Nanobody substitutions against a Rhodobacterales DUF6455 protein

A tyrosine on a helix is the lone aromatic residue in the site considered here, a surface otherwise made largely of charged side chains and leucines. It belongs to the target, a DUF6455 domain-containing protein from Rhodobacterales.

Target sequence: MIDPDKLKTHAALFDRMGKAVGLDLEEEAISGSLQFEEIAEAVLRCTRCACLKTCSRYLGTLTQEIDRTPDYCRNSDLLAYLKEERGLAAE

Starting nanobody: EVQLVESGGGVVQPGGSLRLSCAASGFSISIYDMYWYRQAAGIERELIASIYELGSIRYVDSVKGRFTISRDNSENTMYLQMNSLRAEDTGLYYCAADVDLPGGGYSRYWGQGTLVTVSS

Predicted structure:
């Protein structure tokens, strides 16, 4: 059974990583661009990450948006899809 | 041991169709995220489609409406149905899976690739 505090911690990390790459994941969810099932999948992927401390420290050092996630981020592909869709919507 | 083997590549005319297969062994495809990538000559590998463990599916815009990712859990095989192929789709197609290792690790495994050539 997954500790509820672990789920909360990784949900926050997922949101922070989204912001780091220039996404507002709450807005993506409200608009329907990010589905409920995808949020659940992303948080579960994040709970399997062995890099929690590295990820949290990295995000805490950022002073500007980054172009893409660190290589260890298991949600890099999902975030890339969302960024592409935002770019197409702006066109 | 984890292995991914792609098949189904070949030469096809523009507008044609191919179905790629990614046969997996050493793990169950039903519980891991899986991906298709492609690589044209001189370019980095490009993610084109994903199927996630709870069944969510994503495509890059360049293939939306033309390609369909799926998996058959009973055959432990992922597929990529490619329709309305264009010259720009030419390249090596790779499947990949993110698989949990014993001891809590997590690693991405790659197949060898299958060549797709779209030419008139």
């Amino acid at each position: 059974m997954i500790d509820p505090d672990k789920l909360k911690t990784h949900a926050a990390l997922f949101d922070r990583m989204g912001k780091a790459v220039g996404l507002d994941l709450e807005e993506e969810a409200i608009s329907g661009s990010l589905q409920f099932e995808e949020i659940a999948e992303a948080v579960l992927r994040c709970t399997r990450c062995a890099c929690l401390k590295t990820c949290s420290r990295y995000l805490g050092t950022l002073t500007q948006e980054i172009d893409r996630t660190p290589d260890y981020c298991r949600n890099s592909d999902l975030l890339a899809y969302l960024k592409e869709e935002r770019g197409l919507a702006a066109e | 041991e984890v292995q991914l083997v792609e098949s189904g590549g070949g030469v096809v005319q523009p507008g044609g169709s191919l179905r790629l297969s990614c046969a997996a062994s050493g793990f169950s495809i039903s519980i891991y995220d899986m991906y298709w990538y492609r690589q044209a000559a001189g370019i980095e590998r490009e993610l084109i489609a994903s199927i996630y463990e709870l069944g969510s599916i994503r495509y890059v815009d360049s293939v939306k409406g033309r390609f369909t990712i799926s998996r058959d859990n009973s055959e432990n095989t992922m597929y990529l149905q490619m329709n309305s192929l264009r010259a720009e789709d030419t390249g090596l197609y790779y499947c990949a899976a993110d698989v949990d290792l014993p001891g809590g690790g997590y690693s991405r495994y790659w197949g060898q690739g299958t060549l797709v050539t779209v030419s008139s």

Every structure and outcome below was computed, and none rests on a binding measurement. Residues are numbered sequentially along each chain, without an antibody numbering scheme. Each round altered the parent sequence, meaning the best nanobody so far, and substitutions were carried forward only when the variant improved on it.

The first round changed Leu54 to Trp and Ser56 to Arg in CDR2, and the variant was predicted to bind more weakly. The loop gained bulk and positive charge, but neither the start nor the variant could be placed reliably on the target, so no contact explained the loss.

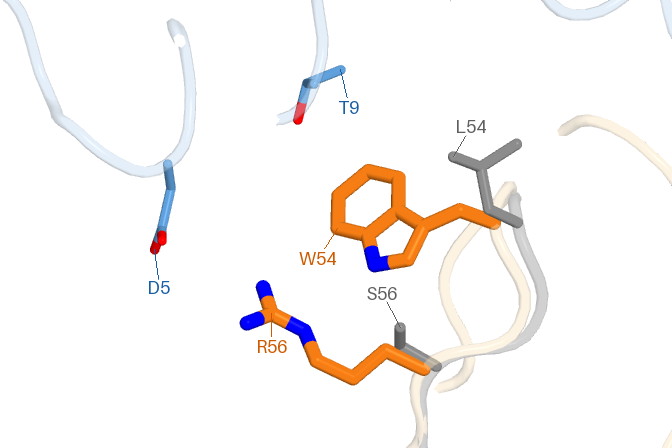
Leu54 to Trp and Ser56 to Arg near target Asp5 and Thr9, with the old binder laid onto the new pose, old side chains gray, new ones orange and target residues blue. Each close-up shows one of several predicted models, with close polar atoms joined by dashes; the description keeps to bonds found in a majority of the models.

Next, Tyr106 to Leu in CDR3 gave what was expected to be a weaker binder. The pose was uncertain with either the aromatic ring or the smaller aliphatic side chain, leaving the cause unclear.

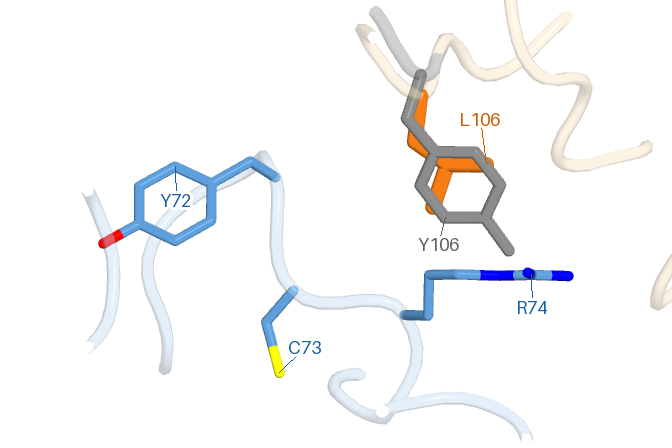
Tyr106 to Leu near target Tyr72, Cys73 and Arg74, with the old binder laid onto the new pose.

With Glu53 to Arg in CDR2, the nanobody of round three was predicted to bind more tightly and became the parent sequence. The charge reversal brought a credible pose where there had been none. Oddly, binder Arg53 lay close to target Arg48, a like charge, so its immediate contact did not account for the gain.

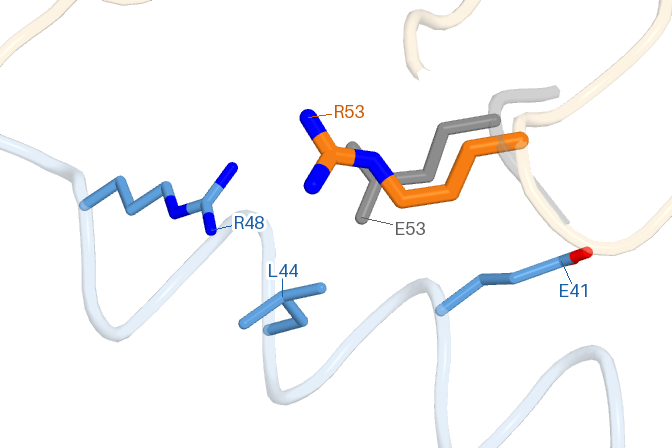
Glu53 to Arg with target Glu41, Leu44 and Arg48.

Round four combined Tyr35 to Ala in CDR1 with Tyr59 to Phe in CDR2. The variant was expected to be a stronger binder, and both substitutions were kept. Before and after, position 35 only grazed target Asp77, and position 59 only brushed target Tyr81 and Glu84. The differences lay elsewhere. In the binder's framework, Tyr37 gained a hydrogen bond to target Asp77, and Glu44 a salt bridge to target Arg68. Target Glu41 paired with binder Arg53, giving up its packing against binder Tyr52 and its hydrogen bonds to the backbone of binder Leu54 and Gly55. Trimming the side chains may have let the nanobody settle differently, though neither substitution could be credited alone.

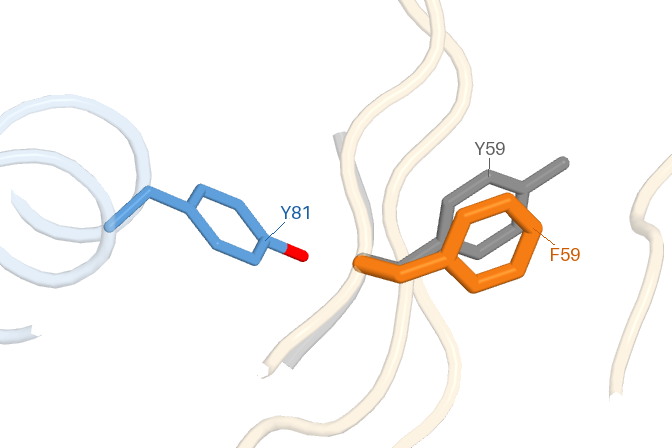
Tyr59 to Phe beside target Tyr81.

In round five, Tyr106 to Gln and Arg108 to Asn, both in CDR3, produced a variant predicted to bind far more weakly. In the parent sequence, Tyr106 had rested against target Arg74, and Arg108 had formed a salt bridge with target Asp77. The neutral amides offered neither a broad ring nor a charge, which may explain why no reliable pose remained.

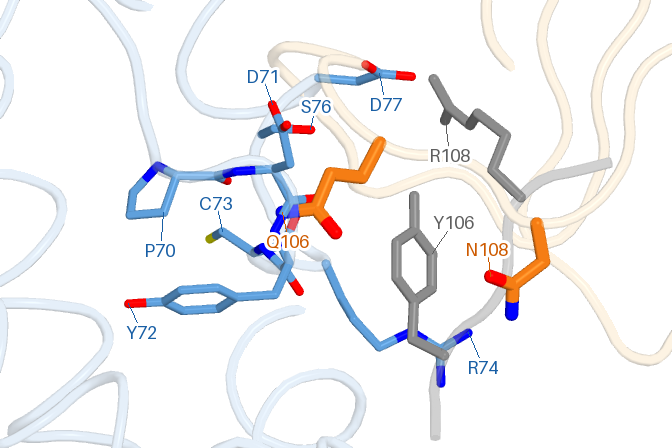
Tyr106 to Gln and Arg108 to Asn laid onto the earlier pose, near target residues including Arg74 and Asp77.

Asp100 to Gly and Arg108 to Lys followed in CDR3, and a much weaker binder was expected. Binder Asp100 had lain against target Arg48, and binder Arg108 had paired with target Asp77, but the variant could not be placed with confidence. Glycine may have loosened the loop, or lysine may have been a poor stand-in for arginine despite keeping the charge.

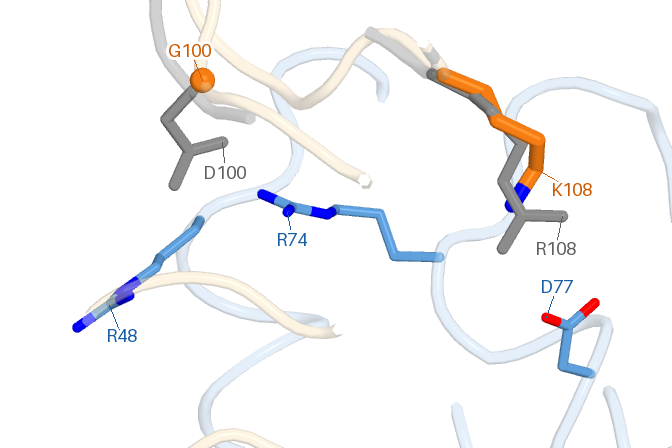
Asp100 to Gly and Arg108 to Lys laid onto the earlier pose, with target Arg48, Arg74 and Asp77.

Round seven changed Tyr52 to Asn in CDR2 and Asp98 to Trp in CDR3, and this design was predicted to bind more weakly. Binder Tyr52 had packed against target Arg45, while binder Asp98 had just reached target Arg74. The variant took a different pose, in which its Asn52 hydrogen-bonded to the backbone of target Gly32. Its Trp98 leaned on target Asp77 and Tyr81 and hydrogen-bonded to the backbone of that aspartate. These new contacts apparently did not repay the loss of the old arrangement.

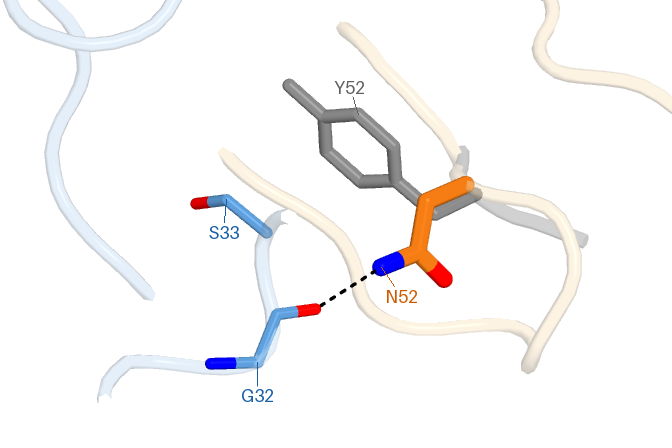
Tyr52 to Asn near target Gly32 and Ser33, with the old binder laid onto the new pose.

Pairing Asp100 to Met with Arg108 to Lys in round eight was expected to make a far weaker binder. No dependable pose replaced the one that had held these positions against target Arg48 and Asp77. Lysine was common to this round and the sixth, but both also removed the aspartate, so the blame could not be assigned.

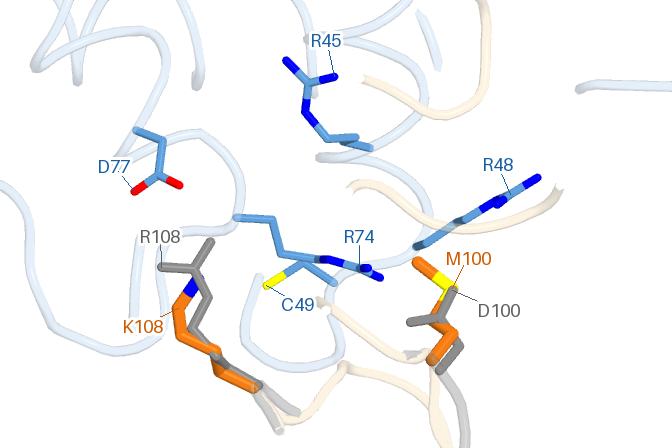
Asp100 to Met and Arg108 to Lys laid onto the earlier pose, near target residues including Arg48, Arg74 and Asp77.

Round nine brought Ile31 to Arg in CDR1 and Tyr106 to Leu in CDR3. The variant was predicted to bind more tightly and became the parent sequence. Position 31 made no lasting contact in either form. Where binder Tyr106 had packed against target Arg74, the leucine nestled among target Arg45, Arg48 and Arg74, and its backbone hydrogen-bonded to that of target Arg48. Binder Asp98 also gained a salt bridge with target Arg74. Leucine plausibly suited the aliphatic stems of these arginines, although a contribution from binder Arg31 could not be excluded. The same leucine had been unfavorable in round two, so any benefit seemed to depend on the other substitutions present.

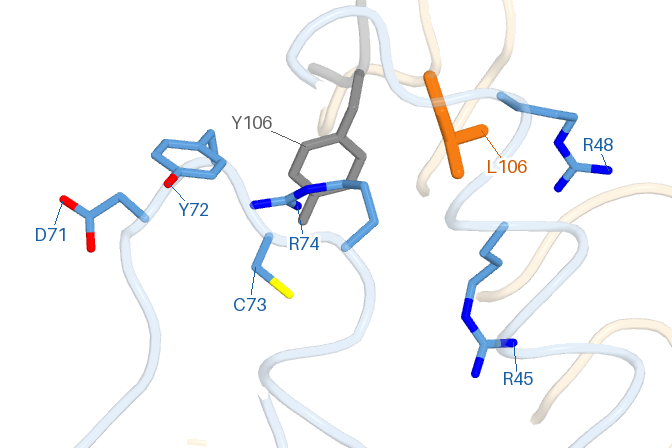
Tyr106 to Leu among target residues including Arg45, Arg48 and Arg74.

The tenth round, Leu54 to His with Arg108 to Asp, left a nanobody predicted to bind much more weakly. Binder Leu54 had rested on target Glu41, and binder Arg108 had bridged to target Asp77 despite the nearby positive charge of target Arg74. The variant's pose was unresolved, but in the old one its new aspartate would have faced target Asp77 and probably been repelled.

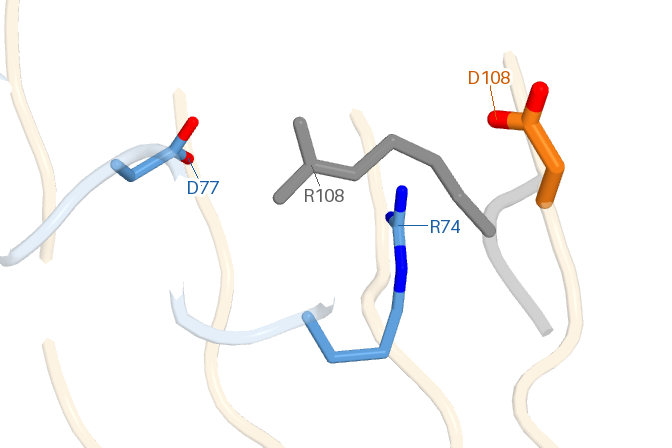
Arg108 to Asp laid onto the earlier pose, with target Arg74 and Asp77.

After Ser50 to Tyr and Phe59 to Tyr in CDR2, the design of round eleven was expected to be a far weaker binder. Binder Ser50 had sat against target Tyr81, hydrogen-bonding to it through both side chain and backbone, whereas binder Phe59 had been peripheral. No convincing pose survived. Since earlier parent sequences had docked with tyrosine at 59, crowding at 50 was the likelier cause, though it was not tested alone.

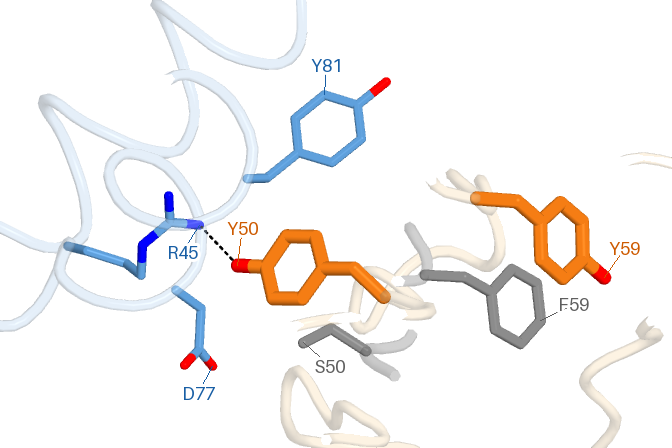
Ser50 to Tyr and Phe59 to Tyr with target Arg45, Asp77 and Tyr81.

Round twelve made a single substitution, Arg108 to Tyr, and the variant was predicted to bind far more weakly. The salt bridge to target Asp77 became a hydrogen bond, and the pose shifted. Binder Tyr37 lost its packing on target Asp77, binder Glu44 its salt bridge to target Arg68, and binder Asp61 its packing on target Leu88. This isolated position 108 and suggested that its charge pair helped hold the framework in register, a job that a neutral hydroxyl apparently could not do.

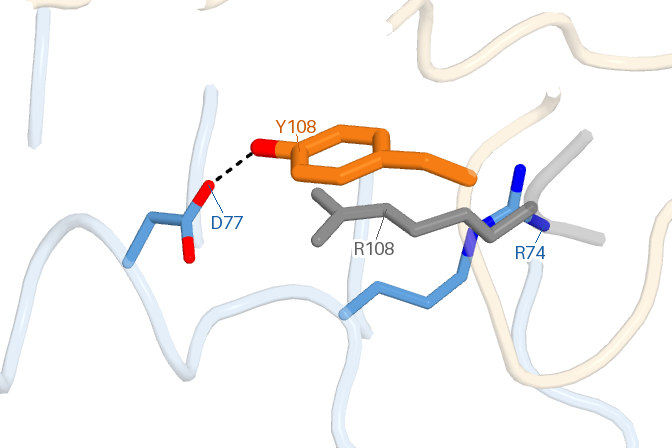
Arg108 to Tyr with target Arg74 and Asp77.

Arg58 to Asn and Phe59 to Met, both in CDR2, came next and were expected to yield a much weaker binder. Binder Phe59 had only skimmed the surface, but binder Arg58 had been deeply engaged. It had formed salt bridges with target Glu38 and Glu85, hydrogen-bonded to the backbone of target Ser33, and lain along target Leu78 and Tyr81, with its own backbone bonded to that tyrosine. Asparagine lacked both the reach and the charge, a likely reason that the pose became uncertain.

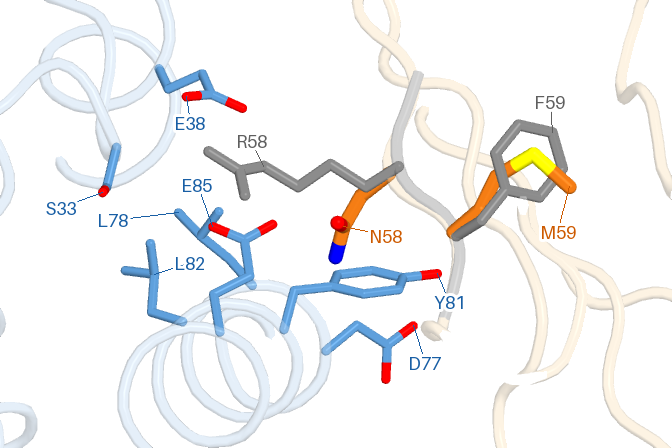
Arg58 to Asn and Phe59 to Met laid onto the earlier pose, near target residues including Glu38, Tyr81 and Glu85.

In round fourteen, the variant carrying Arg58 to Val and Arg108 to Asp was predicted to bind far more weakly. Target Glu38, Glu85 and Asp77 all lost their positive partners, and no trustworthy pose emerged. Either substitution might have been enough.

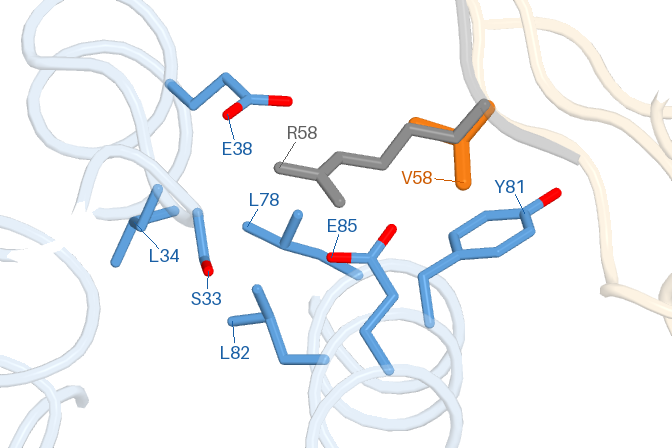
Arg58 to Val laid onto the earlier pose, near target residues including Glu38, Leu78 and Glu85.

Round fifteen joined Asp33 to Glu in CDR1 with Arg58 to Thr, and the expectation was a much weaker binder. Binder Asp33 had formed a salt bridge with target Arg45. Glutamate kept that charge on a longer arm, whereas threonine could hardly span target Glu38 and Glu85 as arginine had. That pointed toward position 58, but the variant had no settled pose in which to check it.

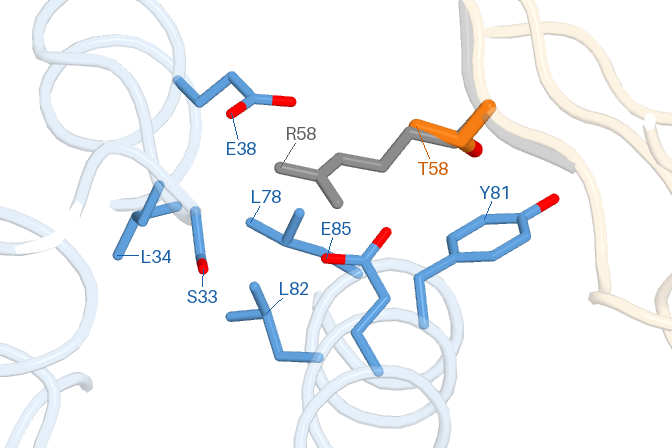
Arg58 to Thr laid onto the earlier pose, near target residues including Ser33, Glu38 and Glu85.

With Asp33 to Trp and Arg108 to Trp, the sixteenth variant was predicted to bind far more weakly. Bulky neutral rings replaced the salt-bridge partners of target Arg45 and Asp77, and the nanobody no longer docked convincingly. Both lost charge and crowding may have contributed.

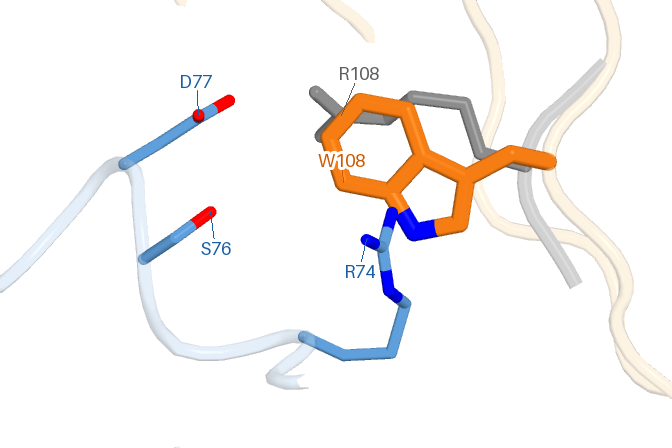
Arg108 to Trp laid onto the earlier pose, with target Arg74, Ser76 and Asp77.

Round seventeen changed Arg53 to Lys and Arg58 to Ile, for a design expected to be a much weaker binder. Its placement was uncertain. Lysine could in principle have kept the salt bridge from position 53 to target Glu41, but isoleucine offered target Glu38 and Glu85 no charge. Every replacement of binder Arg58 had fared badly, though always alongside another substitution.

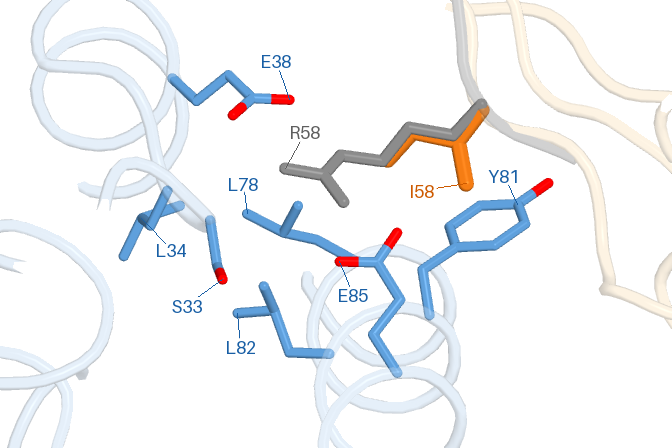
Arg58 to Ile laid onto the earlier pose, near target residues including Glu38, Tyr81 and Glu85.

Arg53 to Leu and Leu54 to Ser, in round eighteen, gave a nanobody predicted to bind far more weakly. Both original residues had engaged target Glu41, the arginine by a salt bridge and the leucine by packing. Removing the charge and the bulk together probably released this part of CDR2, and no clear pose remained.

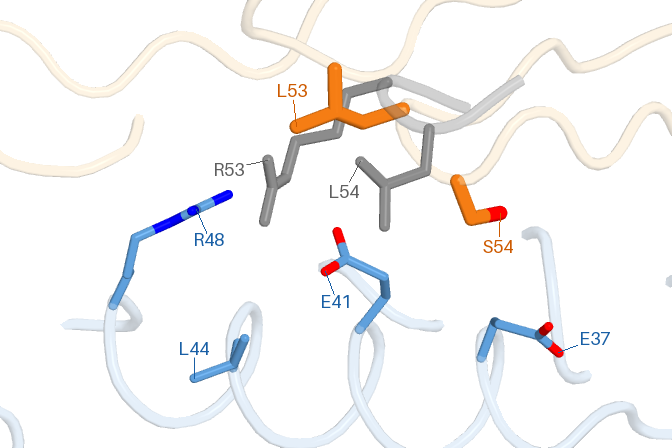
Arg53 to Leu and Leu54 to Ser laid onto the earlier pose, with target Glu37, Glu41, Leu44 and Arg48.

The best design overall was that of round nine, carrying Ile31 to Arg, Tyr35 to Ala, Glu53 to Arg, Tyr59 to Phe and Tyr106 to Leu. It was predicted to bind far more tightly than the start, and its interface was modelled with moderate confidence.

Final nanobody: EVQLVESGGGVVQPGGSLRLSCAASGFSISRYDMAWYRQAAGIERELIASIYRLGSIRFVDSVKGRFTISRDNSENTMYLQMNSLRAEDTGLYYCAADVDLPGGGLSRYWGQGTLVTVSS

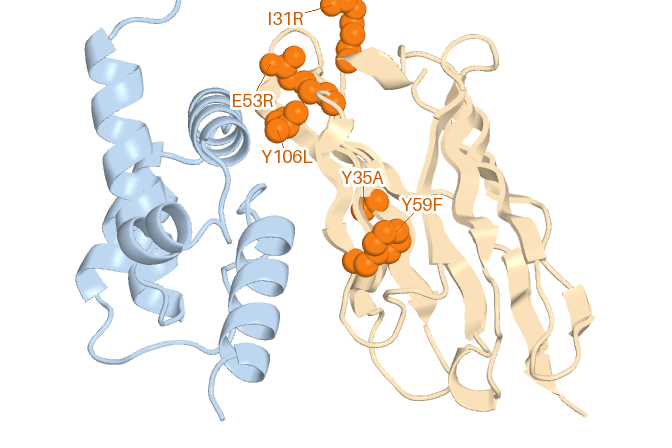
The whole final complex, with the target pale blue, the binder pale orange and the side chains that differ from the start as orange spheres.

The predictions favored a binder that matched this target's charges patch by patch. The acidic patches called for arginine at binder position 108 against target Asp77, at 58 between target Glu38 and Glu85, and at 53 beside target Glu41, with single substitutions supporting the choices at 108 and 53. The basic patch of target Arg45, Arg74 and Arg48 was met by binder aspartates at 33, 98 and 100, respectively, with leucine at 106 packed among those arginines. Target Tyr81 was accommodated by a small, hydrogen-bonding serine at binder position 50, along with binder Leu47, Val60 and Arg58, while framework Tyr37, Glu44 and Asp61 extended the interface. The predictions argued against replacing the binder's interface arginines and, less conclusively because those substitutions came in pairs, against using lysine as a stand-in or putting large aromatic rings at 33, 50 or 98.